Designing a minibinder against an archaeal ArsR family regulator

The target is an ArsR family transcriptional regulator from Candidatus Hadarchaeia, possibly one domain of the full protein. The site is a helical surface formed by stretches near the two ends of its chain, where nonpolar side chains mix with charged ones.

Target sequence: MDEISMIHEAAKILGIKSTGKRILDLLVRTEKRLTVAEIVAGTKRSERAVKEHLKRLVDLKLVQREISVTERGRLAYRYFRLHSDDFLKAVKREVLRRLHKLKKSRGEN

The binder has 64 residues and two main helices. Its starting sequence: QNEDIEDALEIFEEAYETLLQLRKESDEEFEEEVEELLEFLKRLIRIVRTYIEIRRRRRRRRRQ

Computed backbone of the complex, before any changes:
Amino acid sequence: MDEISMIHEAAKILGIKSTGKRILDLLVRTEKRLTVAEIVAGTKRSERAVKEHLKRLVDLKLVQREISVTERGRLAYRYFRLHSDDFLKAVKREVLRRLHKLKKSRGEN
Amino acid sequence: QNEDIEDALEIFEEAYETLLQLRKESDEEFEEEVEELLEFLKRLIRIVRTYIEIRRRRRRRRRQ
């Protein structure tokens, strides 16, 4: 789909490389919401690297997560891609954040 | 839907112009960050424009 291709290319420009790129590629191709273990299996990267890059992707608002509570009260996250409109909003927000940071660095309040 | 993408493109283009102005006025200390963001926006704008143009071309043919 053209929207998926756009998301993939935009992610490259955002400097998402290596493990982060593999995670995003996996999530873009699937409609499922994946646990860390499923992402580890699908990307063939270490659990540590997957967790580290997932945290960054969520912080950048490029990937979403939902929390599930098991019957025994344990927490489990499932990760999924943004749809095209939400992804572009996230990219727009990041662009504006960086622009604001630059204006603030120049002494603008 | 289509308007959301075009709205985002407009914002990216405005940000690009703002950064060009900041580059003219900025000290050396900010040049690297400004140039990095300009390069990023230039690529993003091209990709978003290409996506929009591909959708438009599906409906019509160009003369050449």

All structures and binding effects described here come from computational prediction, and none from measurement. Each design makes substitutions in the parent sequence, meaning the best binder so far, and is compared with it.

We begin in the binder's second helix: what does Tyr51→Phe do?

Prediction: The substitution is predicted to be neutral. Tyrosine lies against the target's Asp2, Glu3 and Met6, while phenylalanine keeps only Met6. The hydroxyl and the contacts with the acidic pair seem dispensable here. The parent sequence stays.

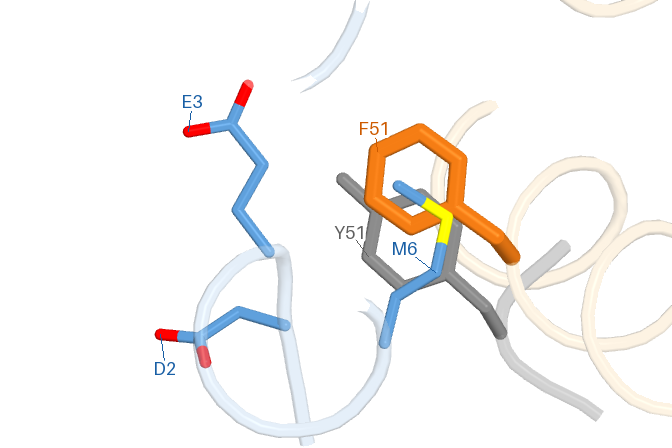
Tyr51→Phe beside target Asp2, Glu3 and Met6, with the old side chain gray, the new one orange and target residues blue. Dashes in these pictures mark polar contacts in a single prediction; some don't hold up in repeat predictions, and the text doesn't count them.

What about Leu37→Arg, in the same helix?

Prediction: This is predicted to be deleterious, and we set it aside. Leucine rests against target Arg98, and the variant has no reliable docked position. Bringing two positive charges together could be unfavorable in this arrangement.

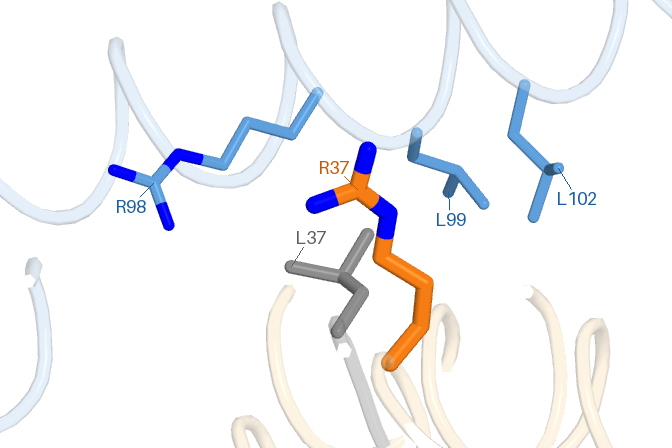
Leu37→Arg with target Arg98, Leu99 and Leu102.

Suppose we combine Ile11→Met and Leu22→Tyr in the first helix with Arg43→Phe and Arg55→Lys in the second?

Prediction: The combination is predicted to be deleterious and is dropped. In the parent sequence, Ile11 meets target Lys92 and Leu96, Leu22 grazes target Leu99, Lys103 and Arg106, Arg43 brushes target Ile13, and Arg55 has no lasting partner. The variant cannot be placed with confidence, and we cannot single out a cause.

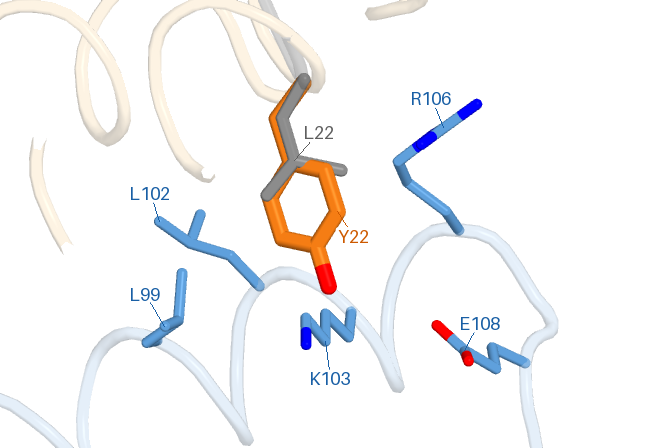
Leu22→Tyr laid onto the earlier design's pose, with target Leu99, Leu102, Lys103 and Arg106.

How does the second helix respond to Ile47→Ala?

Prediction: The change is predicted to be beneficial. Isoleucine touches target Met6 and Glu9, whereas alanine touches only Met6. Binder Phe40 also leaves target Val95 and meets Lys12. Removing a branched side chain may let the helix settle differently, though the contacts do not establish why that helps. This design becomes the parent sequence.

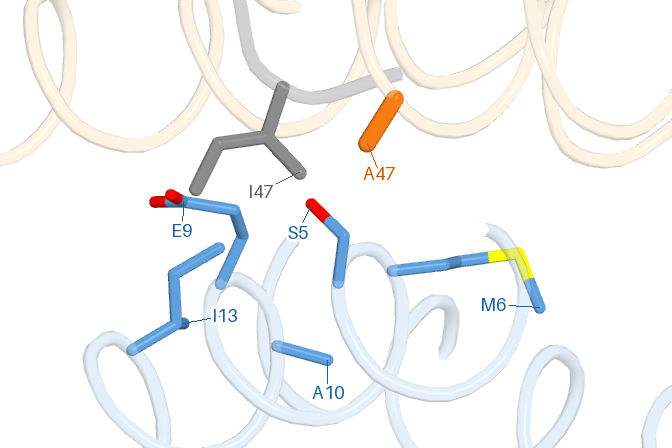
Ile47→Ala with target Met6, Glu9 and Ala10.

And one residue along, Val48→Tyr?

Prediction: A deleterious effect is predicted, so valine stays. Tyrosine keeps valine's contact with target Met6 and adds Leu88, but binder Asp4 loses a salt bridge to target Lys89, and binder Ile5 leaves target Asp85. The large ring may disturb the seating of the first helix.

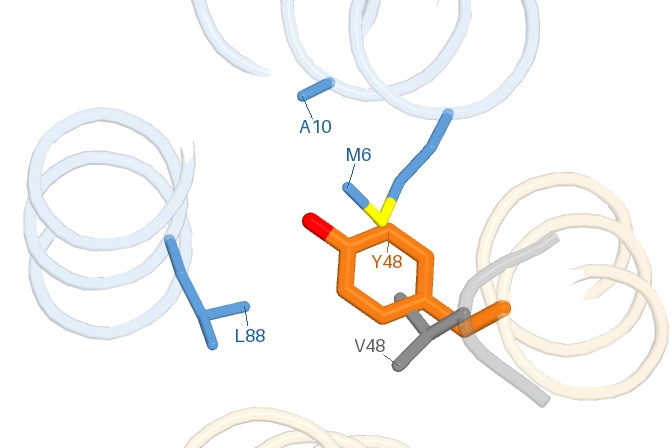
Val48→Tyr with target Met6, Ala10 and Leu88.

What happens with Thr18→Phe, in the first helix?

Prediction: This design is predicted to be neutral. Both residues touch target Leu99, and the ring also reaches Lys103. Binder Ala15 gains target Leu99 while binder Val34 loses target Leu102. There appears to be room for bulk but no clear reward, and the parent sequence is unchanged.

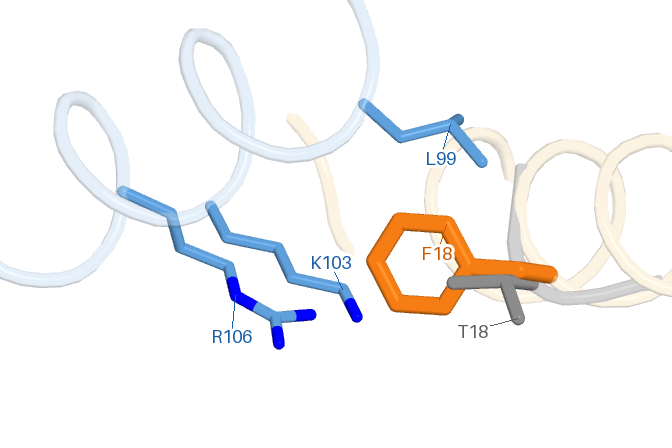
Thr18→Phe with target Leu99, Lys103 and Arg106.

Staying in that helix, what follows from Phe12→Pro?

Prediction: The effect is predicted to be strongly deleterious, and Phe12 is kept. Its ring sits against target Val91, Lys92 and Val95, while the proline variant finds no dependable pose. Proline removes that nonpolar surface and lacks the backbone NH a helix uses, so both packing and fold may suffer.

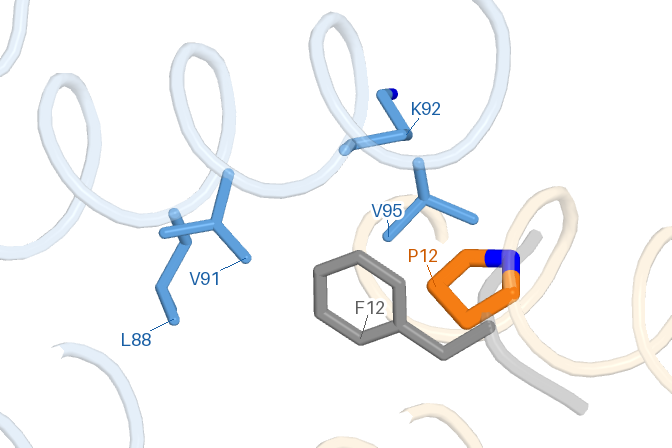
Phe12→Pro with target Leu88, Val91, Lys92 and Val95.

What should we expect of Leu44→Ala, in the second helix?

Prediction: It is predicted to be strongly deleterious. Leucine fits against target Ala10 and Ile13, and with alanine the binder's placement becomes uncertain. A methyl group is probably too short to fill this nonpolar space. We retain leucine.

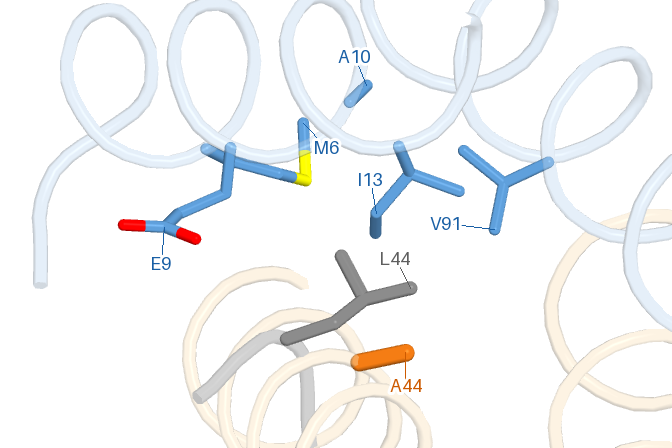
Leu44→Ala with target Met6, Ala10, Ile13 and Val91.

Back in the first helix, how does Phe12→Leu fare?

Prediction: This too is predicted to be strongly deleterious and is discarded. No trustworthy complex replaces the ring's contacts with target Val91, Lys92 and Val95. Leucine is nonpolar and suits helices, so helix breaking cannot explain both results at this position. The size or flat shape of phenylalanine likely matters.

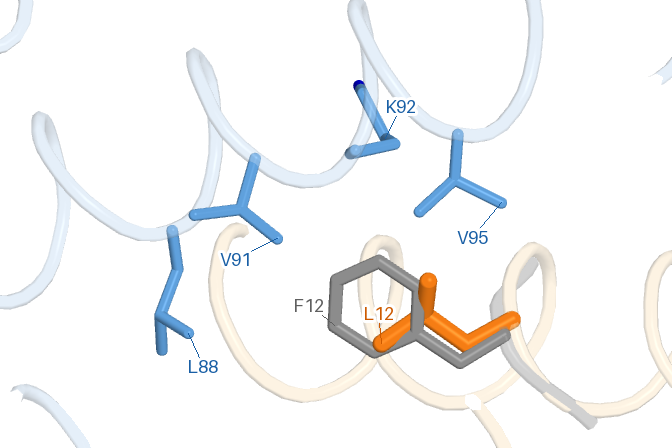
Phe12→Leu with target Leu88, Val91, Lys92 and Val95.

Two turns further on, what does Leu19→Phe bring?

Prediction: The substitution is predicted to be deleterious, so Leu19 remains. Phenylalanine keeps leucine's partner, target Leu99, and adds Leu102, but binder Glu33 and Val34 both lose that same target Leu102. Binder Glu25 also nears the like-charged target Glu108. The ring may win its contact at its neighbors' expense.

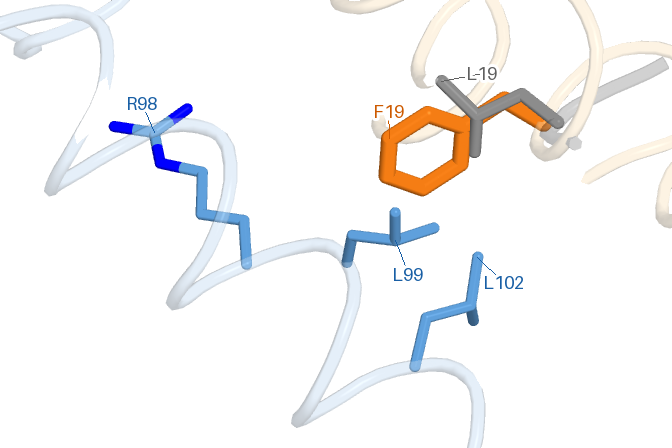
Leu19→Phe with target Arg98, Leu99 and Leu102.

What if we revisit the second helix with Ala47→Tyr?

Prediction: The exchange is predicted to be neutral. Tyrosine retains alanine's contact with target Met6 and adds Glu3. Binder Phe40 trades target Lys12 for Glu9 and Ala10, and binder Leu44 loses target Ile13. Since a large ring does about as well, alanine's advantage over isoleucine is unlikely to be size alone. Alanine stays.

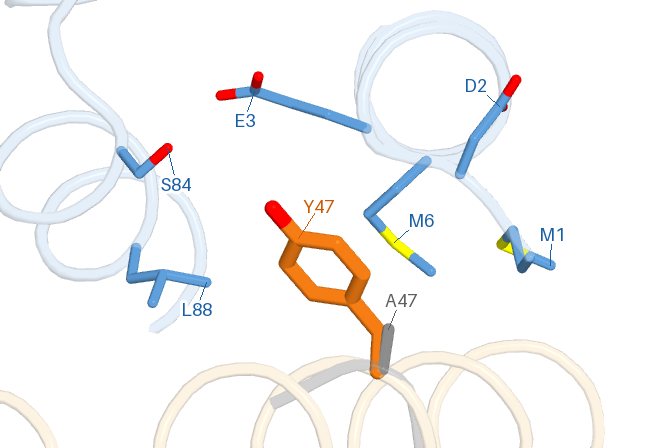
Ala47→Tyr with the old binder laid onto the new pose, beside target Asp2, Glu3 and Met6.

What comes of Asp4→Glu and Thr18→Gln in the first helix, together with Glu33→Tyr and Leu44→Phe in the second?

Prediction: Together they are predicted to be neutral and are not carried forward. Glu4 lacks aspartate's salt bridge to target Lys89 and remains near the like-charged Asp85. Gln18 keeps target Leu99 and adds a hydrogen bond to Lys103, while Tyr33 keeps target Leu102. Phe44 exchanges target Ala10 and Ile13 for Met6, Leu88 and Val91. Gains and losses may cancel, but we cannot separate them.

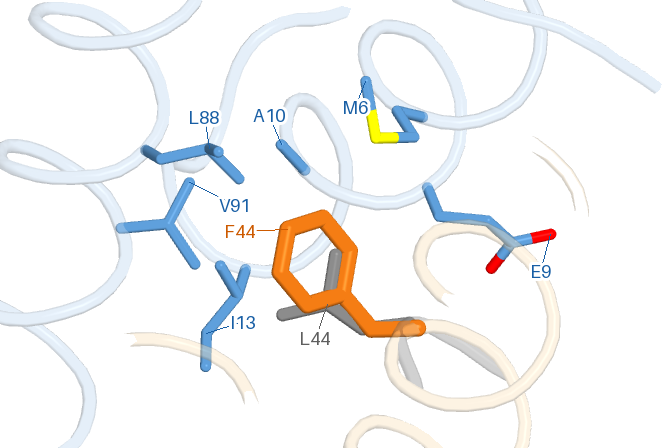
Leu44→Phe with target Met6, Ala10, Ile13, Leu88 and Val91.

Where does Val48→Gly, in the second helix, take us?

Prediction: The outcome is predicted to be strongly deleterious, and valine is retained. Glycine has no side chain to set against target Met6 and tends to loosen helices, and no convincing pose emerges. With tyrosine also unfavorable, this position seems to suit a medium-sized nonpolar residue.

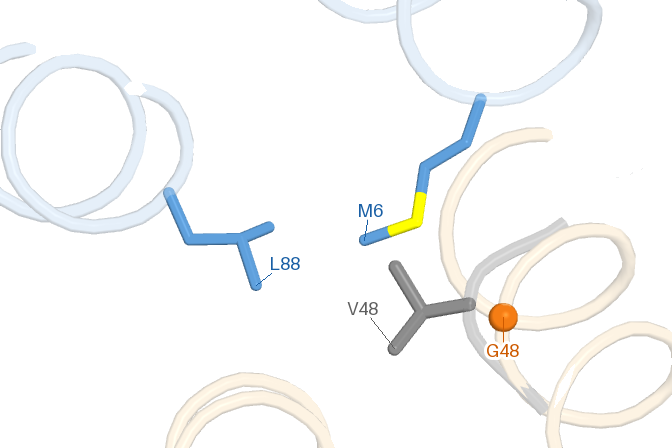
Val48→Gly with target Met6 and Leu88.

What about Leu19→Trp, in the first helix?

Prediction: A strongly deleterious effect is predicted, leaving the parent sequence as it is. Leucine touches target Leu99, but the tryptophan variant cannot be docked reliably. The penalty grows from phenylalanine to tryptophan, which suggests limited room.

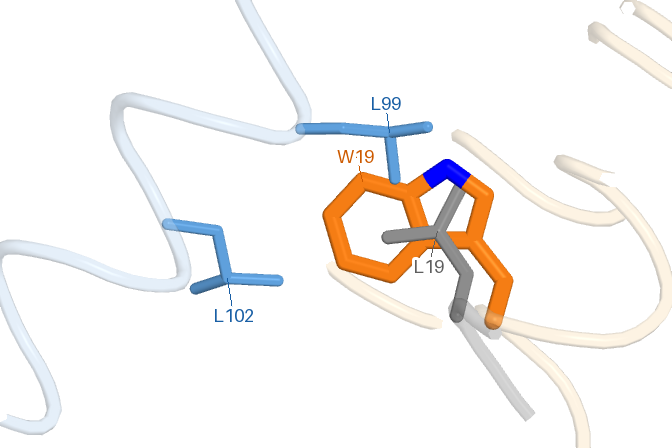
Leu19→Trp with target Leu99 and Leu102.

What does Leu37→Arg do in the present parent sequence, which carries Ala47?

Prediction: Here it is predicted to be strongly beneficial. The binder shifts, and where leucine lay against target Arg98, arginine only skims target Ile13. Binder Asp4 gains a backbone hydrogen bond to target Lys92, binder Asp7 forms a salt bridge with that lysine, and binder Ala8 meets target Leu88. Some contacts go, including binder Leu19 with target Leu99.

The gain seems to come from the new seating more than from arginine's own contacts. Only Ile47→Ala distinguishes this design from the earlier Arg37 design, so one substitution's predicted effect can reverse with another. This becomes the parent sequence.

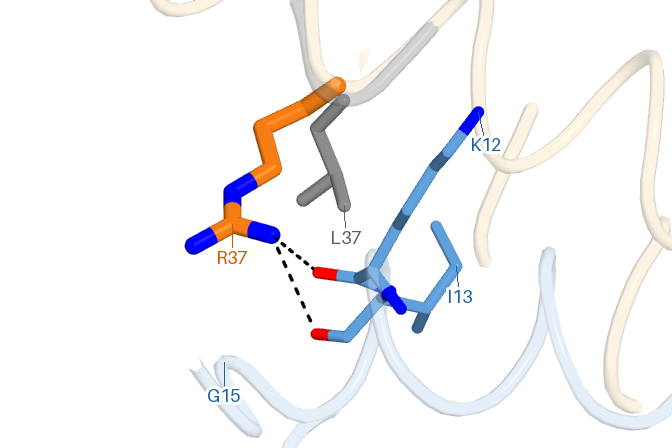
Leu37→Arg with the old binder laid onto the new pose, beside target Lys12, Ile13 and Gly15.

Near the start of the first helix, what is the effect of Asp4→Ala?

Prediction: It is predicted to be strongly deleterious, so aspartate stays. The backbone hydrogen bond to target Lys92 disappears, and alanine makes only glancing contact with target Lys89. Farther away, binder Glu14 loses target Leu99 and its salt bridge to Lys103. Aspartate may help position the helix near these lysines, although the contacts do not fully explain so large an effect.

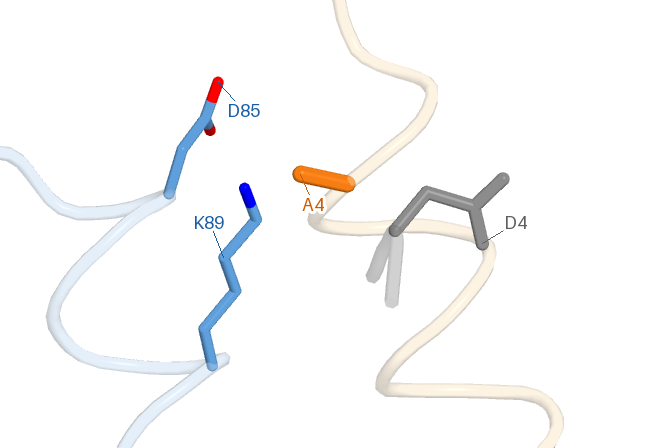
Asp4→Ala with target Asp85 and Lys89.

How do Ile11→Ala and Leu22→Met in the first helix work alongside Phe40→Leu and Ile54→Ser in the second?

Prediction: The set is predicted to be beneficial and is adopted. Ala11 keeps target Lys92 but gives up Leu96. Leu22 only grazed target Leu102 and Arg106, whereas the flexible Met22 lies against Leu102 and Lys103. Leu40 preserves phenylalanine's contacts with target Lys12 and Ile13. Ser54 stays beside target Asp2 and adds a hydrogen bond that isoleucine's side chain cannot make.

The pose shifts again, returning binder Leu19 to target Leu99 and removing the bonds from binder Asp4 and Asp7 to target Lys92. No single substitution can take the credit.

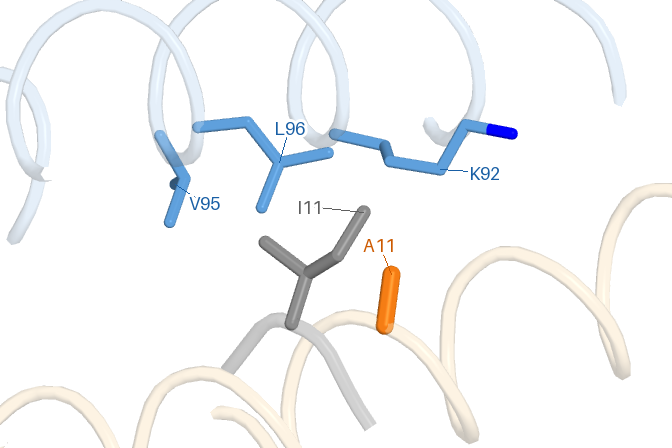
Ile11→Ala with target Lys92, Val95 and Leu96.

This design is the best overall. It carries Ile11→Ala, Leu22→Met, Leu37→Arg, Phe40→Leu, Ile47→Ala and Ile54→Ser, has a confidently modelled interface, and is predicted to be a large improvement on the start.

Final sequence: QNEDIEDALEAFEEAYETLLQMRKESDEEFEEEVEERLELLKRLIRAVRTYIESRRRRRRRRRQ

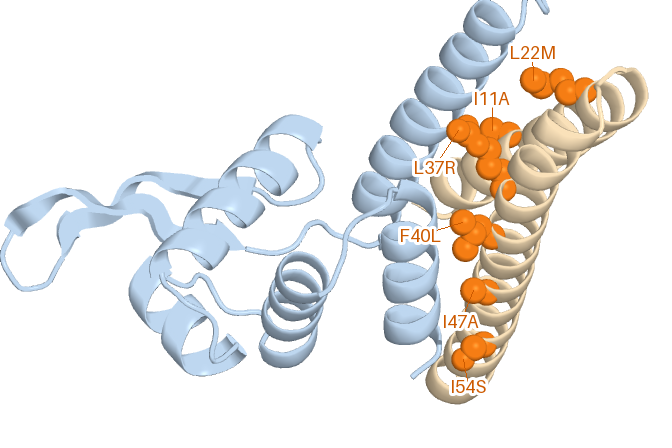
The final complex, with the target pale blue, the binder pale orange and side chains that differ from the start as orange spheres.

So what does this target want from a binder? The predictions favor a closely fitted nonpolar core. That means aromatic Phe12 against target Val91, Lys92 and Val95, Leu19 against target Leu99, a substantial side chain such as Leu44 against target Ala10 and Ile13, and compact Val48 against target Met6 and Leu88.

Around that core they favor Asp4 over alanine, Ala47 over isoleucine, and Arg37 once Ala47 is present. In the final model, Arg37 lies against target Leu102, binder Asp27 and Arg55 form salt bridges with target Arg106 and Asp85, and Ser54 hydrogen bonds to target Asp2, though none of these contacts is tested alone. Binder positions 18, 47 and 51 tolerate the aromatic replacements tried, without clear gain.

The predictions disfavor leucine or proline at binder position 12, aromatic rings at 19, alanine at 44, and glycine or tyrosine at 48. They favor side chains that let both helices seat well together over those that merely add a local contact.